The target was a histidine phosphatase family protein from Actinomycetota.

Target sequence: MLILLRHGQTTANAQALLQGHIDLPLDNEGVAQAMRCGVHIRSQYPNARVVSSPLQRAQQTAAAISDEVEVDERFIELNYGDWDGVALREVDQQQWAQWRQDPHFRPPNGETLVELDVRVRPALEELFAESKERDIVVVSHVSPIKCAITWALGVGPEVTWRCHLDRASICRVSHGARGPSLSGMNETAHLL

The starting design was an 87-residue helical minibinder: MSRREREEDERYMRQFRRLLALQRRAYLAELERRAEKAMPGMTRKQRRRYLRQMNLLADENERQARDLERRVRRELRARRRRRLRRR

Predicted starting complex, target first:
């Protein structure tokens, strides 16, 4: 099974700031979320290999699951460029609307969703193939996990704007008869 | 409480404290980065006042972490009591 975990809460999430490569840690609620994830994942997938984004918030979340965490740079969040750390309400709303309609739109000095897909897809293929033999947990961010959803469904990146992922939510991709099968999306029962 | 249950709770609390320590170190590093941006152009007196304020924020973060740890311990005990009643 390939398990995709969104990191726990940070202060940027609480303040409605766009959070790309800005390297903020978990806040106290984020630590509590991470601990609940760790209990749940260790119970359901006791021998899982744990892979994390290089950003602190992802690595801290992964540390609640295992003492042996591998970092894979390909799972870093979308580079929001000049939008990074900016309150969503203060981003140019015309550009924001363009970004939400066009996966080729580039935030100024940032990364397109298509470019993110190109870097994340090879990592998903590698880990998914390996997940036949051993469960794999990937701790990452909204944009790479939505890429995994579109990859598993065999659809384009525009579906990204029709998906919602809560902080510390779980998505699951199983091995189906036709390849990857999205068997769980935005699961949050472990956080209660 | 069985020996296995005590060991599980202790492991959970060790991991929880480890995560809180990581969060505190990262928070202090972020406060320090903000201070480095702000302190050019300050007098020595202004710097002392600014650093004192940053230390107060760090102390409040530590206090909140301790309160969270106490809350988590209470929840672990409550969950155990609920399981025993259901048996």
């Amino acid at each position: 099974m390939l398990i995709l975990l969104r990191h726990g809460q940070t202060t940027a999430n609480a303040q409605a700031l766009l959070q790309g490569h800005i390297d903020l840690p978990l806040d106290n609620e984020g630590v509590a979320q991470a601990m609940r994830c760790g209990v749940h994942i260790r119970s359901q997938y006791p021998n899982a290999r744990v892979v994390s984004s290089p950003l602190q918030r992802a690595q801290q979340t992964a540390a609640a699951i295992s003492d042996e965490v591998e970092v894979d740079e390909r799972f870093i969040e979308l580079n929001y460029g000049d939008w990074d750390g900016v309150a969503l309400r203060e981003v140019d709303q015309q550009q924001w609307a363009q970004w939400r309609q066009d996966p080729h739109f580039r935030p100024p000095n940032g990364e397109t969703l298509v470019e993110l897909d190109v870097r994340v897809r090879p990592a998903l293929e590698e880990l998914f193939a390996e997940s036949k033999e051993r469960d794999i947990v990937v701790v990452s961010h909204v944009s790479p996990i939505k890429c995994a959803i579109t990859w598993a469904l065999g659809v384009g990146p525009e579906v990204t704007w029709r998906c919602h992922l809560d902080r510390a939510s779980i998505c699951r991709v199983s091995h189906g008869a036709r390849g990857p099968s999205l068997s769980g999306m935005n699961e949050t029962a472990h956080l209660l | 409480m069985s020996r296995r249950e005590r060991e599980e709770d202790e492991r959970y609390m060790r991991q929880f404290r480890r995560l809180l320590a990581l969060q505190r170190r990262a928070y202090l590093a972020e406060l320090e980065r903000r201070a480095e941006k702000a302190m050019p152009g300050m007098t020595r007196k202004q710097r002392r006042r600014y650093l004192r304020q940053m230390n107060l924020l760090a102390d409040e973060n530590e206090r909140q972490a301790r309160d969270l740890e106490r809350r988590v311990r209470r929840e672990l005990r409550a969950r155990r009591r609920r399981r025993l009643r259901r048996r």

The site on the target ran from a loop (D23 to D27) into a helix (N28 to V39), with Q60 and A64 on a neighbouring helix. It combined nonpolar side chains, including L24, P25, V31 and M35, with polar ones such as N28, E29 and R36. The binder's first helix lay along this surface from Y12 to E30, while its second helix contributed L68 and R71. All structures and binding effects described here came from computation, not from experiment.

## Variant 1: positions 18, 19, 61 and 68

R18->H/L19->Y/N61->Y/L68->F reduced predicted binding relative to the starting design. On the first helix, R18 had formed a salt bridge with target D67, and L19 had rested against target M35, A63 and A64. On the second, N61 had grazed target N28, and L68 had met target N28 and A32. The variant could not be placed with confidence. Its aromatic rings may have crowded the interface, but no single swap could be blamed.

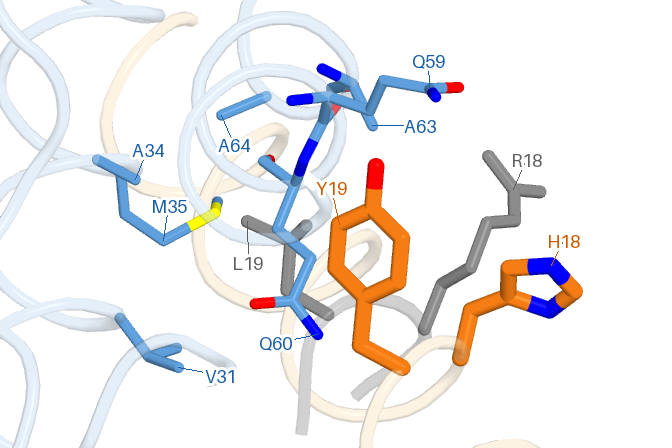
L19->Y and R18->H are laid onto the earlier pose near target V31, M35, A63 and A64, with old side chains gray, new ones orange and target residues blue. The close-ups each come from a single predicted structure, whose polar contacts are dashed; the text follows the consensus of the predictions, so the two can differ.

## Variant 2: positions 11 and 16

The first-helix pair R11->M/F16->E was predicted to be deleterious. R11 had sat near the like charge of target R42, while F16 had covered target V31 and M35. No reliable pose emerged. The cost of putting a carboxylate on a nonpolar patch plausibly outweighed any relief of charge repulsion.

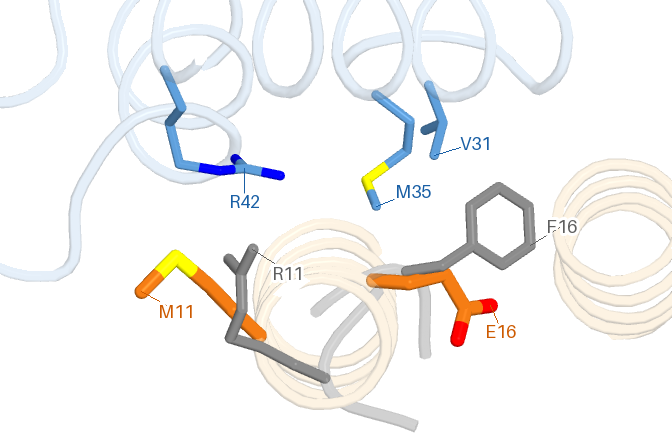
F16->E and R11->M are shown with target V31, M35 and R42.

## Variant 3: positions 16 and 64

With F16->L/Q64->R, predicted affinity increased greatly, and this variant became the incumbent. L16 kept the contact with target M35 but gave up target V31, which binder L19 now reached. On the second helix, R64 only brushed target N28, as Q64 had, and binder R79 no longer lay close to target R36. The smaller leucine may have let the first helix settle more comfortably, although the swaps were not tested separately.

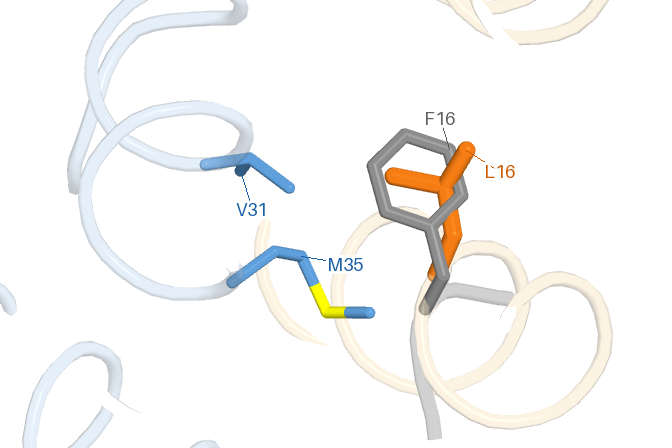
F16->L is shown beside target V31 and M35.

## Variant 4: positions 16, 19, 27 and 34

Predicted binding was sharply reduced by L16->V/L19->Q/Y27->R/R34->F, all on the first helix. In the incumbent, L16 touched target M35, and L19 nestled among target V31, M35, A63 and A64. Further along, Y27 leaned on target P25, and R34 skimmed target L24. The variant had no dependable placement. Shortening one nonpolar side chain and making others polar probably weakened hydrophobic packing.

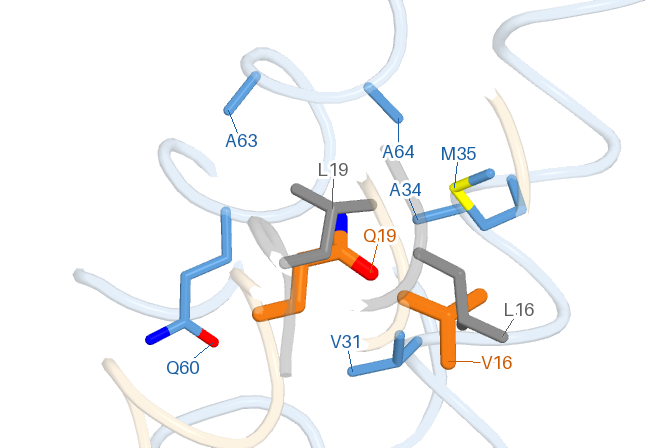
L19->Q and L16->V are overlaid on the earlier pose with target V31, M35, A63 and A64.

## Variant 5: positions 23 and 33

Q23->E/R33->Y was predicted to be strongly deleterious. Q23, on the first helix, had hydrogen bonded to the backbone of target L26 and touched target V31, whereas R33 had no lasting contact. The new complex was too uncertain to interpret. Glutamate cannot donate a hydrogen bond as glutamine does, and its charge is costly to bury, so position 23 was the likelier cause, though an unproven one.

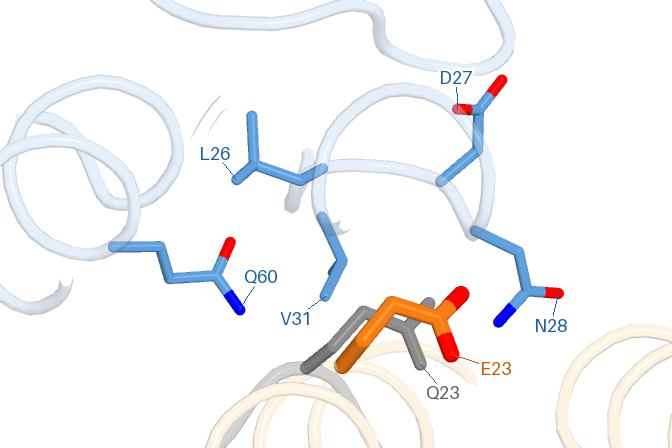
Q23->E appears with target L26, D27, N28, V31 and Q60.

## Variant 6: position 12

Predicted affinity decreased steeply with the single swap Y12->F. The tyrosine, early in the first helix, had lain across target M35 and V39, and without its hydroxyl the binder found no convincing pose. The contacts did not explain this, since phenylalanine should offer similar packing and no hydrogen bond from Y12 to the target had been seen.

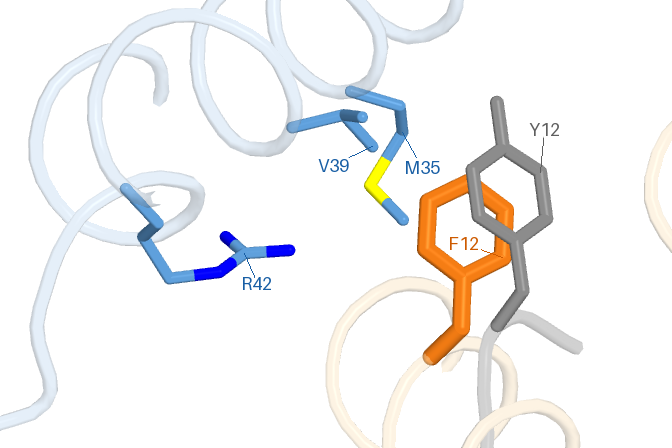
Y12->F is shown near target M35, V39 and R42.

## Variant 7: position 20

L20->F left predicted binding much reduced. L20 had sat against target V31 from the middle of the first helix, and no trustworthy arrangement was found for its replacement. Both side chains are hydrophobic, which suggested that the larger, rigid ring was the wrong shape for this space.

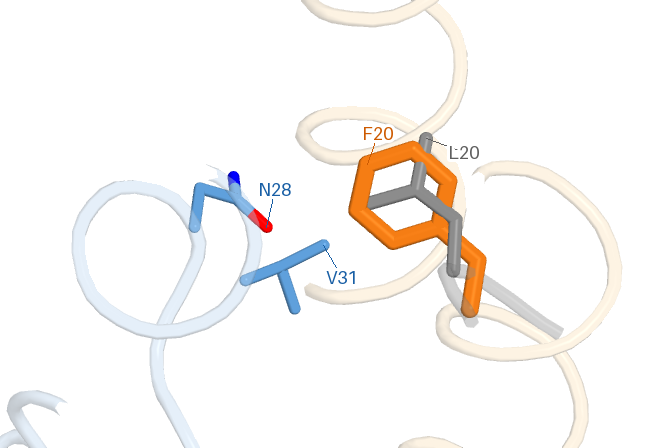
L20->F is drawn with target N28 and V31.

## Variant 8: position 12

The swap Y12->V decreased predicted affinity. Valine made only glancing contact with target M35, V39 and R42, probably because it lacked tyrosine's reach. Binder E8 gained a salt bridge with target R42, and binder L19 met target Q60, but on the second helix L68 lost target N28 and R71 lost target E29. Why valine did less harm than the more conservative phenylalanine remained unclear.

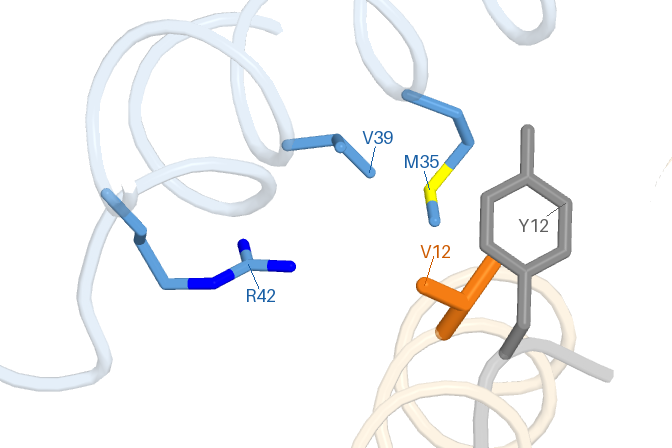
Y12->V appears alongside target M35, V39 and R42.

## Variant 9: positions 12, 15, 27 and 64

Together, Y12->L/Q15->D/Y27->L/R64->Q were predicted to be highly deleterious. Y12 and Q15 had both contacted target M35, with Y12 extending to target V39. Y27 had rested on target P25, and R64 had lightly touched target N28. With no credible pose, the cause could only be inferred: loss of the aromatic surfaces and a new charge beside the target's methionine were both candidates.

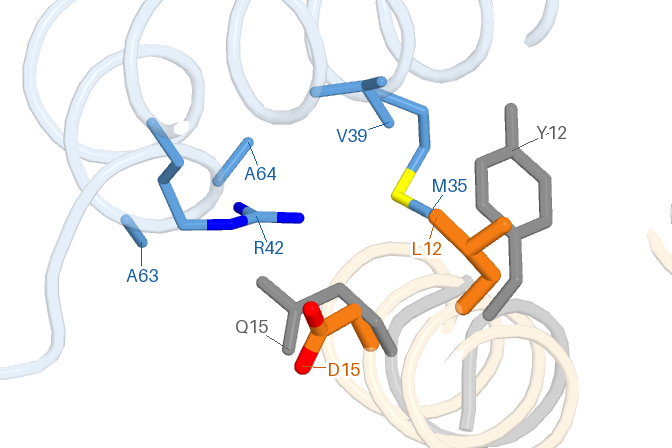
Q15->D and Y12->L are shown with target M35, V39, R42, A63 and A64.

## Variant 10: positions 15 and 30

Q15->G/E30->K brought a large decrease in predicted affinity. These first-helix residues had contacted target M35 and L24, respectively, and the variant could not be reliably positioned. Glycine removes the side chain and tends to destabilize a helix, which may have mattered here, but its effect could not be separated from the charge reversal at position 30.

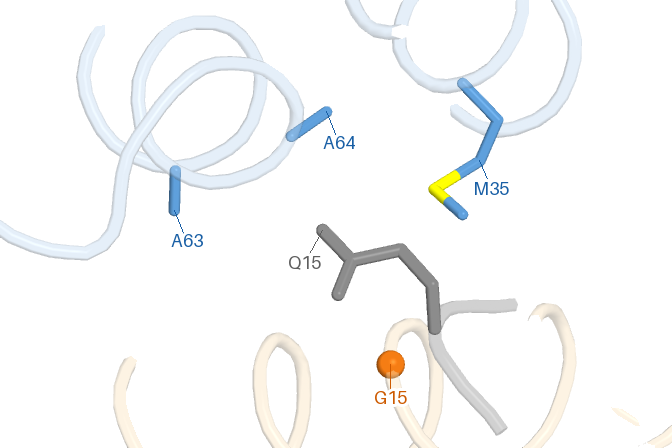
Q15->G is shown near target M35, A63 and A64.

## Variant 11: positions 12, 18, 20 and 65

For Y12->R/R18->M/L20->I/A65->T, predicted binding was greatly reduced. Y12 had covered target M35 and V39, and R18 had bonded to target D67 and the backbone of target A63. L20 had met target V31, while A65 had just reached target N28. No clear binding mode remained. Arginine put charge at a nonpolar contact, methionine could not replace R18's polar bonds, and the other swaps added branching near the helix backbone. Any of these might have contributed.

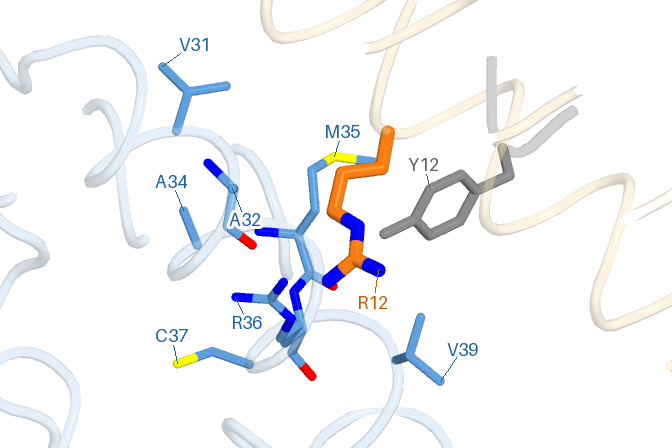
Y12->R is laid onto the earlier pose near target residues including M35, R36 and V39.

## Variant 12: position 68

On the second helix, L68->Y was predicted to be deleterious. Leucine had contacted target N28 and A32, whereas tyrosine kept only N28. Binder Q23 gained a hydrogen bond to target N28 but lost target V31, and the salt bridge from binder R71 to target E29 disappeared. The bulky ring may have pushed the second helix out of position.

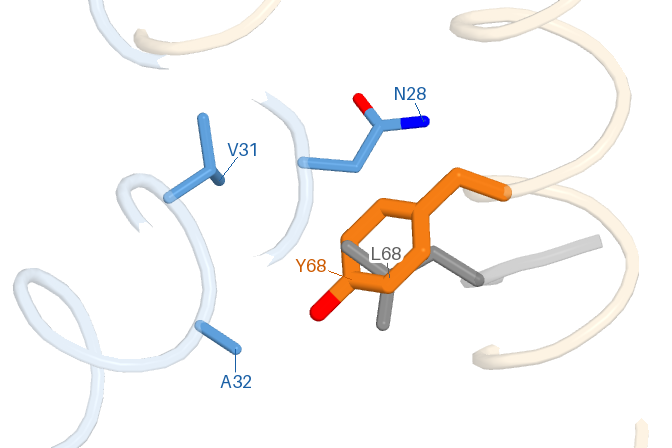
L68->Y is drawn beside target N28, V31 and A32.

## Variant 13: position 68

L68->V improved predicted binding by a wide margin and joined L16 and R64 in the new incumbent. Valine also kept target N28 and lost A32, but the salt bridge from binder R71 survived. Binder L20 now reached target N28, and binder Q23 touched target D27 and hydrogen bonded to target N28, while binder L19 lost target V31.

That hydrogen bond had also appeared with tyrosine, so it was unlikely to explain the gain alone. A smaller side chain at position 68 probably let both helices close around target N28.

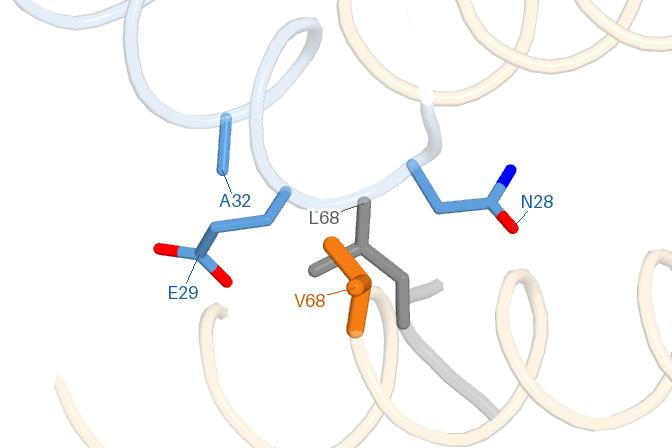
L68->V is drawn beside target N28, E29 and A32.

## Variant 14: position 71

Predicted affinity decreased greatly after R71->F. The second-helix arginine had paired with target E29. Phenylalanine instead lay against target N28 and V31, and the binder adopted a different pose. The salt bridge may have helped set the binder's orientation, a role the new nonpolar contact apparently could not fill.

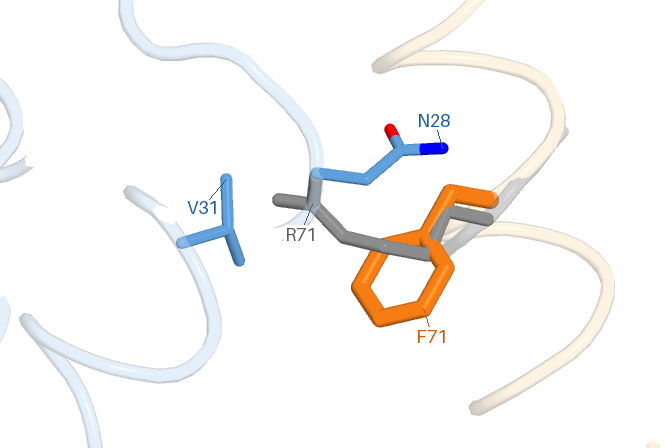
R71->F is shown with target N28 and V31, with the old binder laid onto the new pose.

## Variant 15: positions 23, 30, 47 and 64

Q23->N/E30->Y/R47->Q/R64->S was predicted to be beneficial and became the incumbent. On the first helix, N23 retained the hydrogen bonds to target N28 and the L26 backbone, along with the contact to target V31. It lost target D27 but added a hydrogen bond to target Q60. Y30 covered target L24 and P25, where E30 had reached only L24.

On the second helix, S64 hydrogen bonded to target N28, which R64 had simply pressed against, and position 47 still had no steady contact. Binder Y27 regained contact with target P25, binder N61 gained a backbone hydrogen bond with target N28, and binder Q15 lost one to the backbone of target A64. Short polar side chains near the target's asparagine and a ring over its loop seemed well matched, but the gain could only be assigned to the combination.

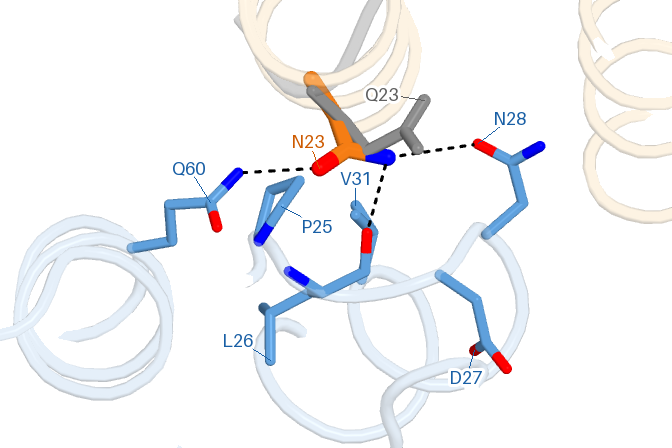
Q23->N appears with target P25, L26, D27, N28, V31 and Q60.

## The best design and the target's preferences

Variant 15 was the best overall, with predicted binding far improved over the start. It carried F16->L/Q23->N/E30->Y/R47->Q/Q64->S/L68->V, and its interface was modelled with confidence.

Final sequence: MSRREREEDERYMRQLRRLLALNRRAYLAYLERRAEKAMPGMTRKQQRRYLRQMNLLADENERSARDVERRVRRELRARRRRRLRRR

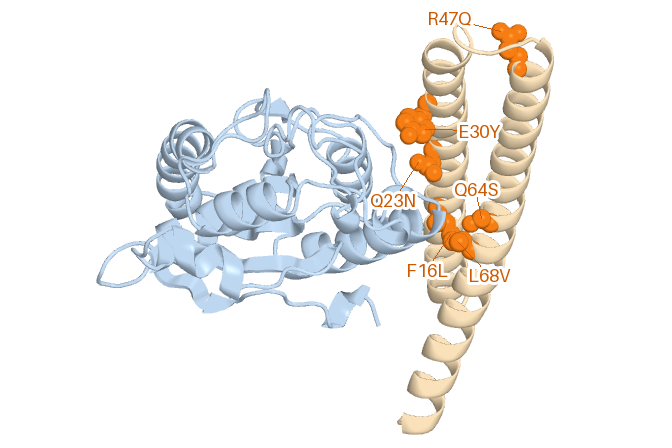
The whole final complex shows the target in pale blue and the binder in pale orange, with side chains that differ from the start as orange spheres.

The predictions favoured a first helix that covered target V31, M35, V39 and A64 with tyrosine at binder position 12, glutamine at 15 and leucines at 16, 19 and 20. Further along, A26, Y27 and Y30 lay over the target's loop at L24 and P25. Between these patches, a neutral amide at position 23 suited the target's L26 backbone, N28 and Q60.

On the second helix, the predictions favoured compact side chains around target N28, namely valine at 68 and, as part of a combination, serine at 64. They also favoured arginine at 71 opposite target E29, and in the final design binder E75 paired with target R36.

Single swaps argued against aromatic rings at 20, 68 and 71, and against replacing Y12 with phenylalanine or valine. Combined swaps argued, less certainly, against acidic residues at 15, 16 or 23, glycine at 15, and polar or bulky replacements for L19.